Substitutions in a minibinder against a Bacteroidales deaminase-reductase domain

The target is a Bacteroidales protein containing a bacterial bifunctional deaminase-reductase C-terminal domain. Its site spans a short strand, a helix and nearby loops, mixing hydrophobic and charged side chains. All structures and binding outcomes here are computed, and none is measured.

Target sequence: MGFMLFSDKGMARIRIVMAITLDGFLPKQEEKFMQWLMEEPRKGFPYWKEKASFQINELYGIIDLSDMIRRFSADCICQTIIHDKNSADYADGLFQYNLVDEMVLYTLPISYGKGFSLMDSIGKHHWQLRSFKLYPNGISRLVYEKRRM

Starting binder, 74 residues: MSEELRKVREEVRKVLEKHGVKWKDTKEWSYDEAWRMLATLMLLIHKVKDPEEQRELQKLAVRFLRALREEAER

Computed backbone of the complex, before any changes:
Amino acid sequence: MGFMLFSDKGMARIRIVMAITLDGFLPKQEEKFMQWLMEEPRKGFPYWKEKASFQINELYGIIDLSDMIRRFSADCICQTIIHDKNSADYADGLFQYNLVDEMVLYTLPISYGKGFSLMDSIGKHHWQLRSFKLYPNGISRLVYEKRRM
Amino acid sequence: MSEELRKVREEVRKVLEKHGVKWKDTKEWSYDEAWRMLATLMLLIHKVKDPEEQRELQKLAVRFLRALREEAER
């Protein structure tokens, strides 16, 4: 508990966990692949919920987050999981303010052709691939960290 | 300490105690202790299984956070 307050080792990190179609759109919650991600305890979203230190959402404004991440240690992970338009809109704000340090991307083996775009939010940044997994159902999971300049 | 910060801090202390976390209630508070208290609340919130309870506690955490920021600006 006390080790999470004020650290010279840097600031808390922000992670976004999201699923996309092959062509970069927000998958519908009714998709069997999305249901699998939401329910699978070791491979899907529940795994990342267990790993994070704090969940963040639209209740936390950008100024609120800035205060929090400066106060908490670099071991602390503040996370949001994109599963609907509201959480996608929140994550867009995090990307636009250049607050995202890590991105967990699940690519679903479907394409929509059109829809609610998630790719426009990510912006112009360089990312370092840290992890890759391919699952038997055709979902891939990539973990990217924002590249330091 | 503002009246809002005092009220929300006491509410957070009660929530922590309800979940088995004893927090020393001193009249001499500090920003460092209050931020540690907020961090403790947020760790608790992360482990709460009921989504509606989790969201209500998140609202309390945000209220505490904003009261701390406002106090620092006085």

The binder meets the site with its second and third helices. Each design adds substitutions to the parent, the best binder so far. Substitutions come in pairs, so an outcome belongs to both, and explanations are inferences.

The first design is p.Leu65Tyr/p.Arg66Lys. On the third helix, binder Leu65 rests against target Asp64 and Met68, while binder Arg66 forms a salt bridge with that aspartate. Predicted binding decreases. The tyrosine adds a hydrogen bond to target Asp67, but the lysine only grazes Asp64. Keeping the positive charge seems insufficient without arginine's reach and forked tip.

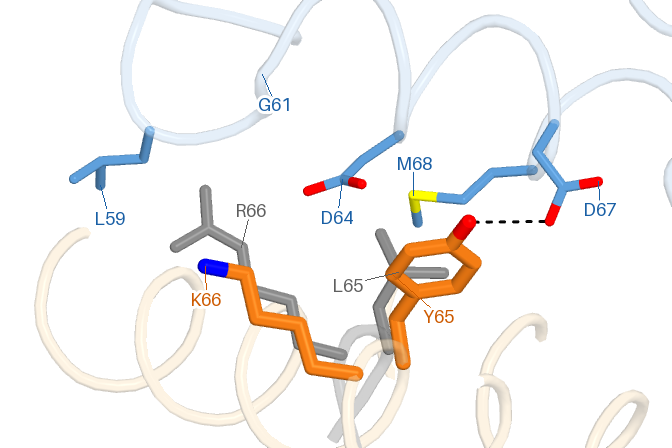
p.Leu65Tyr/p.Arg66Lys near target Asp64, Asp67 and Met68, with old side chains gray, new ones orange and target residues blue. In every panel, a dashed line is a polar contact in that particular model; the text counts only contacts that most of the models share.

In p.Asp32Val/p.Val62Phe, the original second-helix aspartate brushes target Phe6, and the third-helix valine lies against target Leu59 and Tyr60. The design likely ranks far below the parent. It has no reliable modelled placement, so its contacts cannot be read, though a ring may be too bulky at position 62.

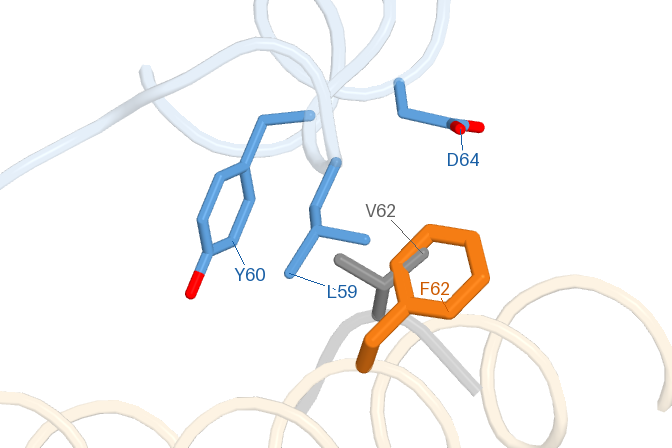
p.Val62Phe with target Leu59, Tyr60 and Asp64.

The pair p.Leu43Met/p.Arg66His replaces a second-helix leucine touching target Met1 and Phe54, along with the arginine paired with target Asp64. It may make the binder less potent in the prediction. The methionine keeps only Phe54, and the shorter, mostly neutral histidine loses the salt bridge, plausibly the greater cost.

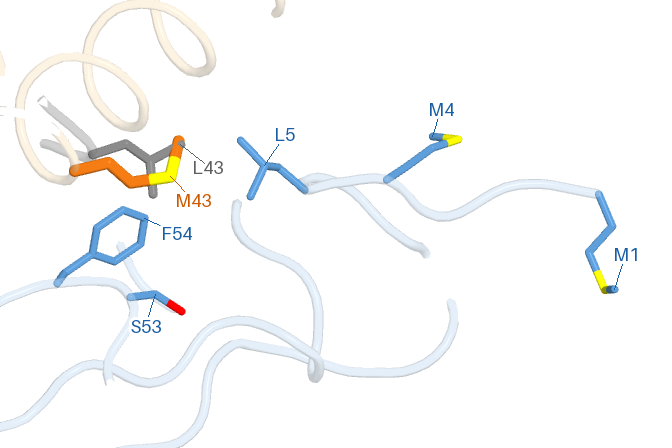
p.Leu43Met with target Met1, Ser53 and Phe54.

Next, p.Met42Phe/p.Leu65Phe changes a second-helix methionine nestled among target Phe54, Tyr60, Met68 and Phe72, and the leucine beside target Asp64 and Met68. This variant is expected to bind much less tightly. Both rings keep the old partners, but binder Trp35, Ala39 and Leu43 lose contacts, suggesting that rigid bulk props the surfaces apart.

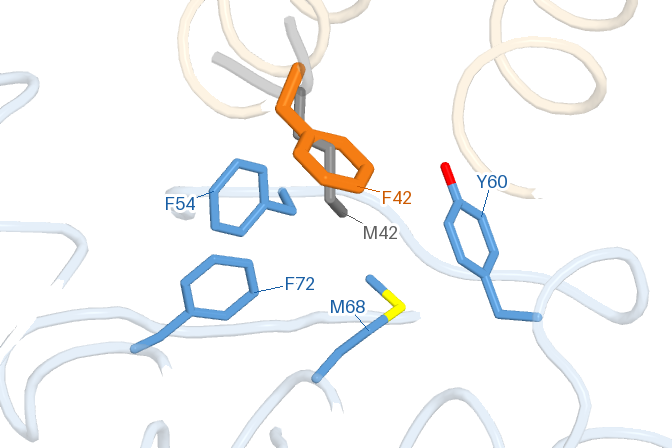
p.Met42Phe among target Phe54, Tyr60, Met68 and Phe72.

With p.His46Phe/p.Arg66Met, the residues replaced are a second-helix histidine that hydrogen bonds to the backbone of target Lys49 and Ala52, and the arginine bridging to target Asp64. Computed binding falls sharply. The complex is too uncertain to interpret, but neither new side chain can supply those polar interactions.

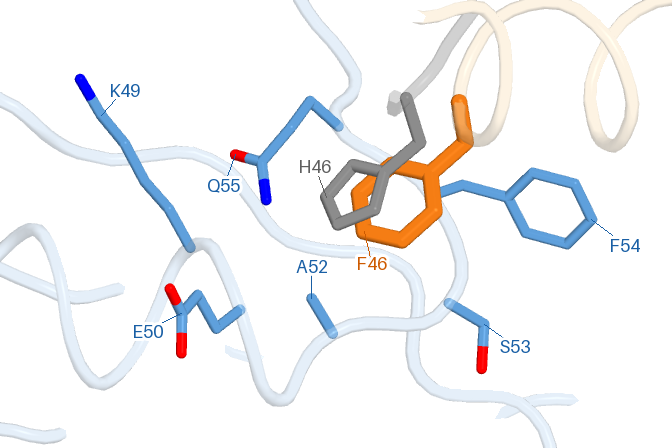
p.His46Phe near target Lys49, Ala52, Ser53 and Gln55.

In p.Lys47Arg/p.Val62Ala, the old second-helix lysine has no lasting partner, and the valine touches target Leu59 and Tyr60. The design is predicted to rank above the parent and takes its place. The arginine forms a salt bridge with target Glu50, while the alanine keeps both of valine's neighbours. The new charge pair, a closer fit or both may help.

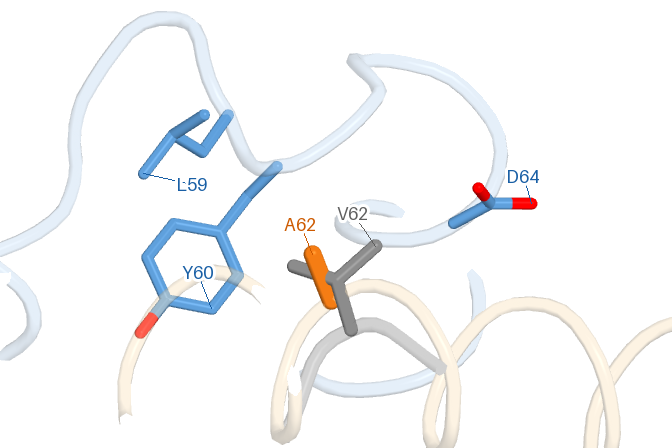
p.Val62Ala with target Leu59 and Tyr60.

The substitutions p.Arg47Tyr/p.Arg66Ala replace the arginines paired with target Glu50 and Asp64. Modelled potency drops. The tyrosine finds no stable partner and the alanine scarcely reaches Asp64, so two lost salt bridges are the likely cause.

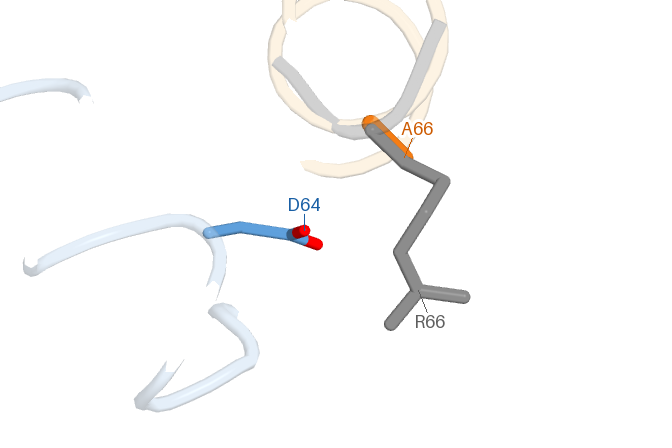
p.Arg66Ala beside target Asp64.

For p.Leu43Ala/p.Gln58Ser, the parent's leucine contacts target Met4 and Phe54, and its third-helix glutamine hydrogen bonds to target Asn57 and leans on Tyr60. The variant is expected to bind about as tightly, and the parent stays. The alanine still reaches Phe54, the serine skims target Leu59 and Tyr60, and binder Met42 gains contact with target Phe72. Neither original side chain appears essential in this parent.

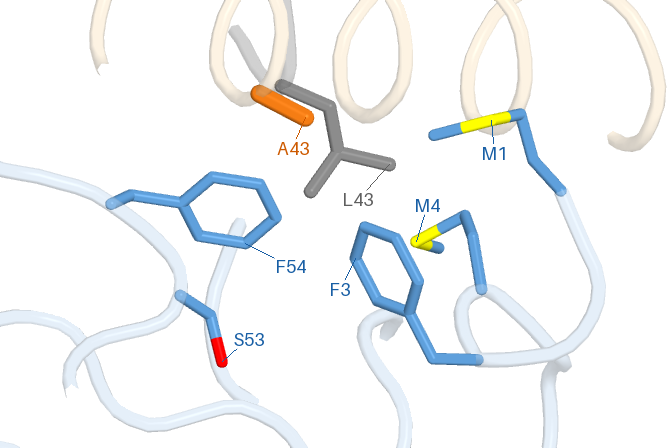
p.Leu43Ala with target Met4 and Phe54.

The design p.Arg55Asn/p.Arg69Asn alters both ends of the third-helix contact strip. Binder Arg55 pairs with target Glu58 and touches Leu59, while binder Arg69 pairs with target Asp64 and touches Ile63 and Asp67. Predicted binding weakens. Binder Asn55 hardly meets the target, although Asn69 hydrogen bonds to Asp64. Neutral amides seem poor replacements for charges facing this acidic surface.

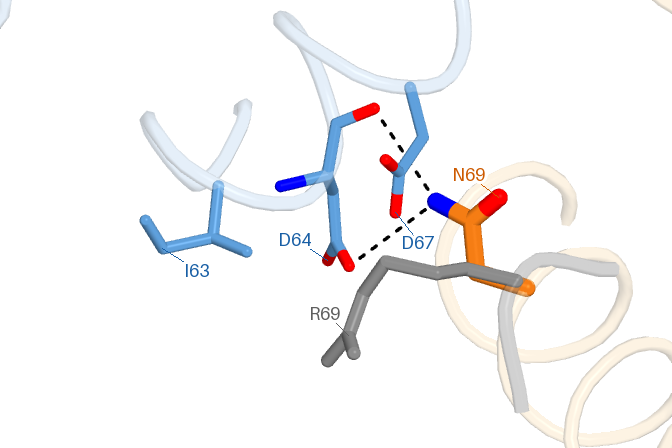
p.Arg69Asn with target Ile63, Asp64 and Asp67.

In p.Tyr31Glu/p.Gln58His, the second-helix tyrosine has no consistent contact, and the glutamine meets target Asn57 and Tyr60. The design likely ranks higher and becomes the parent. The glutamate forms a salt bridge with target Arg71, and the histidine lies against target Gln55 and Tyr60, hydrogen bonding to the latter. These gains, with added hydrophobic contacts from binder Leu38 and Ala39, apparently outweigh the backbone hydrogen bonds that binder His46 gives up.

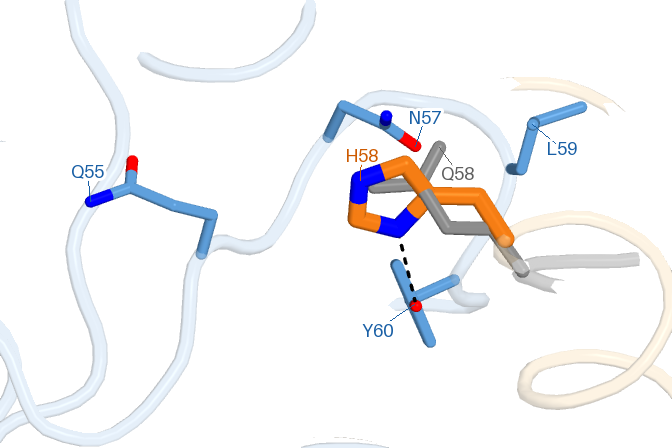
p.Gln58His with target Gln55, Asn57 and Tyr60.

Then p.His58Asn/p.Leu65Ile exchanges that histidine, beside target Gln55 and Tyr60, and the leucine on target Asp64 and Met68. The binder is predicted to be less potent. The asparagine retains the hydrogen bond but loses Gln55; the isoleucine adds Tyr60, yet binder Ala62 leaves target Leu59. The ring's broader surface or leucine's shape may matter.

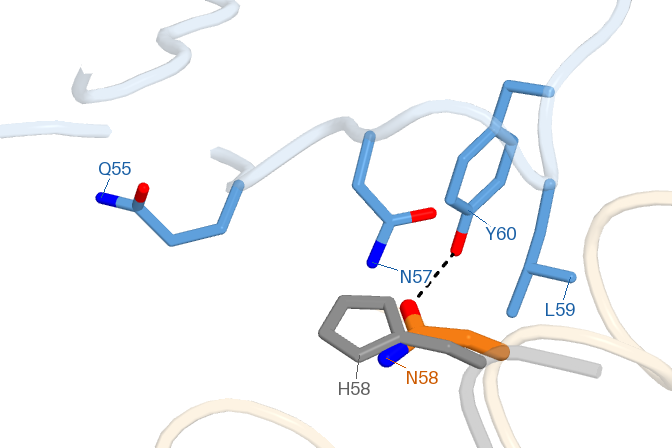
p.His58Asn with target Gln55 and Tyr60.

In p.Ala39Val/p.Arg66Lys, the second-helix alanine sits against target Phe54 and Phe72, and the arginine bridges to target Asp64. The variant is expected to bind less tightly. The valine also reaches target Leu5, but binder Leu38 loses target Met68 and the lysine makes no salt bridge. Crowding and the missing charge pair could both contribute.

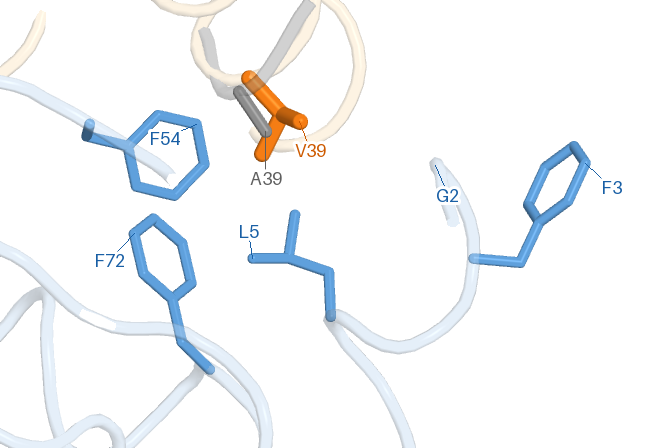
p.Ala39Val with target Leu5, Phe54 and Phe72.

The pair p.Leu43Ile/p.Leu65Phe replaces one leucine touching target Phe3, Ser53 and Phe54, and another touching target Asp64 and Met68. Computed binding decreases greatly. The isoleucine keeps only Phe54. The ring adds contact with the target's own Leu65, but binder Arg55 loses its salt bridge and binder Glu73 approaches the like-charged target Asp67. Bulk at binder position 65 may shift the whole helix.

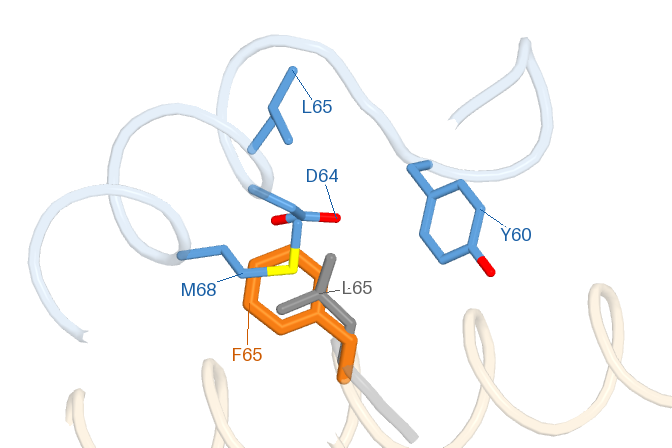
p.Leu65Phe with target Asp64, Leu65 and Met68.

With p.Leu43His/p.His58Ser, the changes fall on the leucine beside target Phe3, Ser53 and Phe54 and the histidine beside target Gln55 and Tyr60. The design likely ranks below the parent. The new histidine touches only Phe3, and the serine loses the Tyr60 hydrogen bond. Serine was tolerated in place of glutamine, so the cost may come from surrendering histidine's contacts or putting a polar ring among phenylalanines.

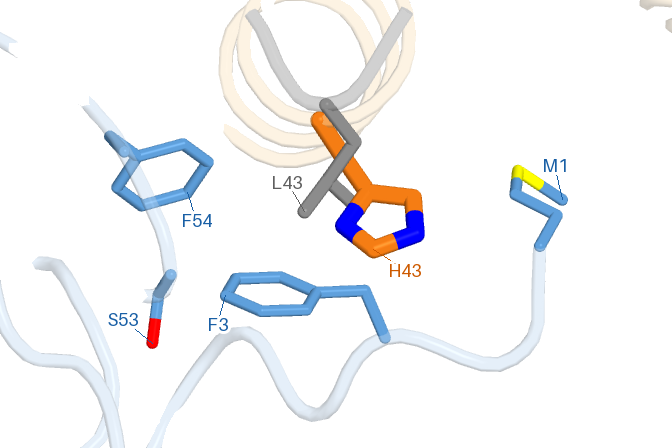
p.Leu43His with target Phe3, Ser53 and Phe54.

In p.Trp35Tyr/p.His46Asn, the second-helix tryptophan lies on target Met68 and Arg71, and the histidine now hydrogen bonds to the backbone of target Ser53. Predicted potency rises, making this the parent. The tyrosine keeps both partners and adds target Phe72, while the asparagine preserves the hydrogen bond. Smaller side chains doing the same jobs may seat the helix better.

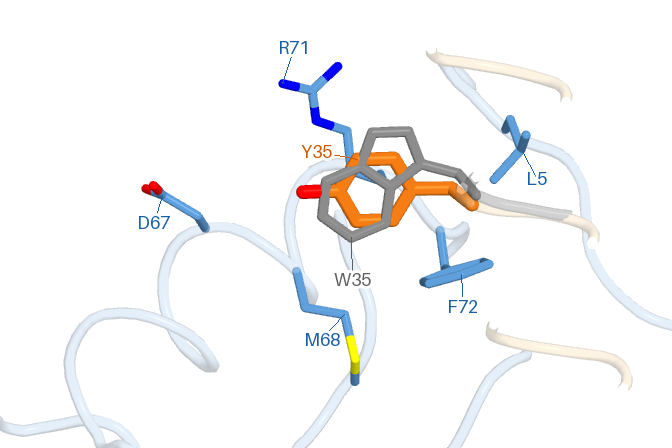
p.Trp35Tyr with target Met68, Arg71 and Phe72.

For p.Ala39Leu/p.Arg55Gln, the alanine sits among target Phe3, Phe54 and Phe72, and the arginine engages target Glu58 and Leu59. The variant is expected to bind less tightly. The leucine loses Phe3, binder Leu43 loses Phe3 and Phe54, and the glutamine makes no salt bridge. Crowding and lost charge again offer explanations.

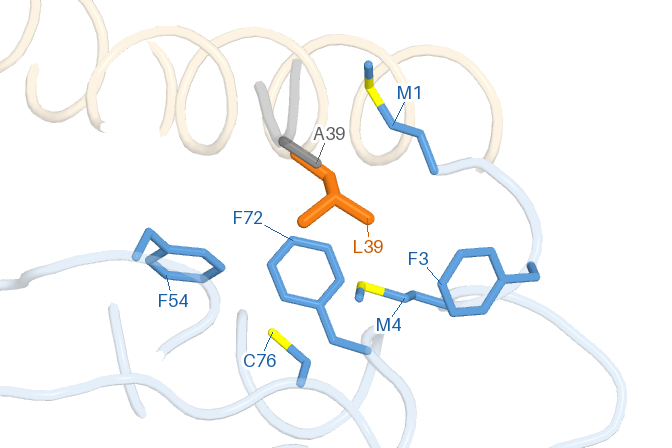
p.Ala39Leu with target Phe3, Phe54 and Phe72.

In p.Asp32Glu/p.Ala62Ser, the aspartate contacts target Leu5 and Phe6, and the alanine target Leu59 and Tyr60. Predicted binding is essentially unchanged, so the parent stays. Both replacements keep those partners, and the serine adds a hydrogen bond to the Leu59 backbone, perhaps only repaying the cost of shedding water.

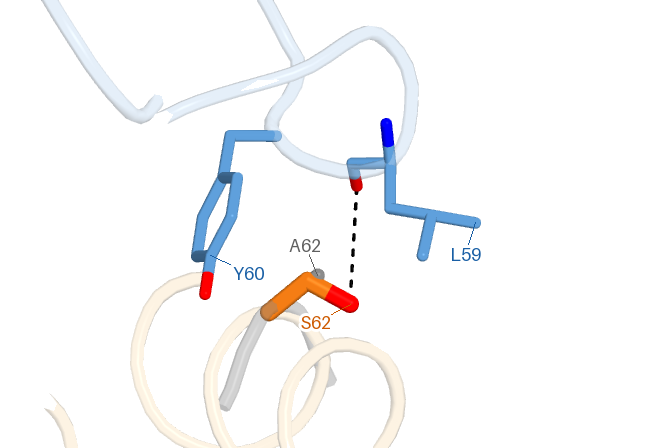
p.Ala62Ser with target Leu59 and Tyr60.

The best design overall is p.Tyr31Glu/p.Trp35Tyr/p.His46Asn/p.Lys47Arg/p.Gln58His/p.Val62Ala. It is predicted to bind far better than the starting binder, with a confidently modelled interface.

Final binder: MSEELRKVREEVRKVLEKHGVKWKDTKEWSEDEAYRMLATLMLLINRVKDPEEQRELHKLAARFLRALREEAER

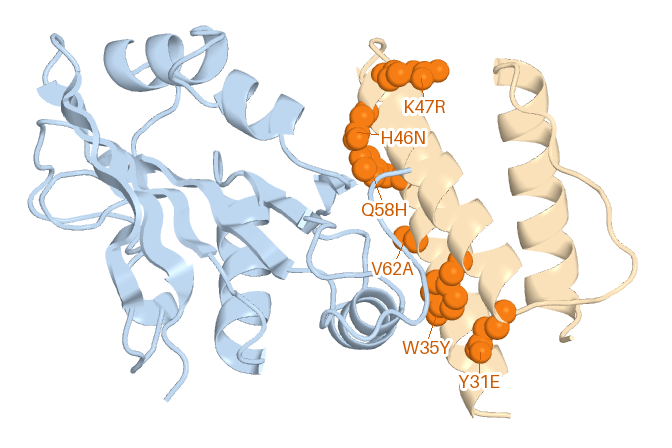
The final complex, with the target pale blue, the binder pale orange and side chains that differ from the start as orange spheres.

The predictions favor a close-fitting hydrophobic centre. Binder Tyr35, Leu38, Ala39, Met42 and Leu65 cover target Phe3, Phe54, Tyr60, Met68 and Phe72, assisted by Leu43, where alanine was tolerated in an earlier parent. Position 62 suits a small residue, alanine or serine. Polar partners border this centre: binder Asn46 for the target's Ser53 backbone and binder His58 for its Tyr60.

They also favor complementary charges: binder Glu31 facing target Arg71, binder Arg55 facing target Glu58, and binder Arg66 and Arg69 facing target Asp64. Binder Arg47 is less certain, since its salt bridge is absent from the final model. Although no substitution is tested alone, the patterns argue against replacing binder Arg55 or Arg66, enlarging Ala39, or placing aromatic rings at binder positions 42, 62 and 65.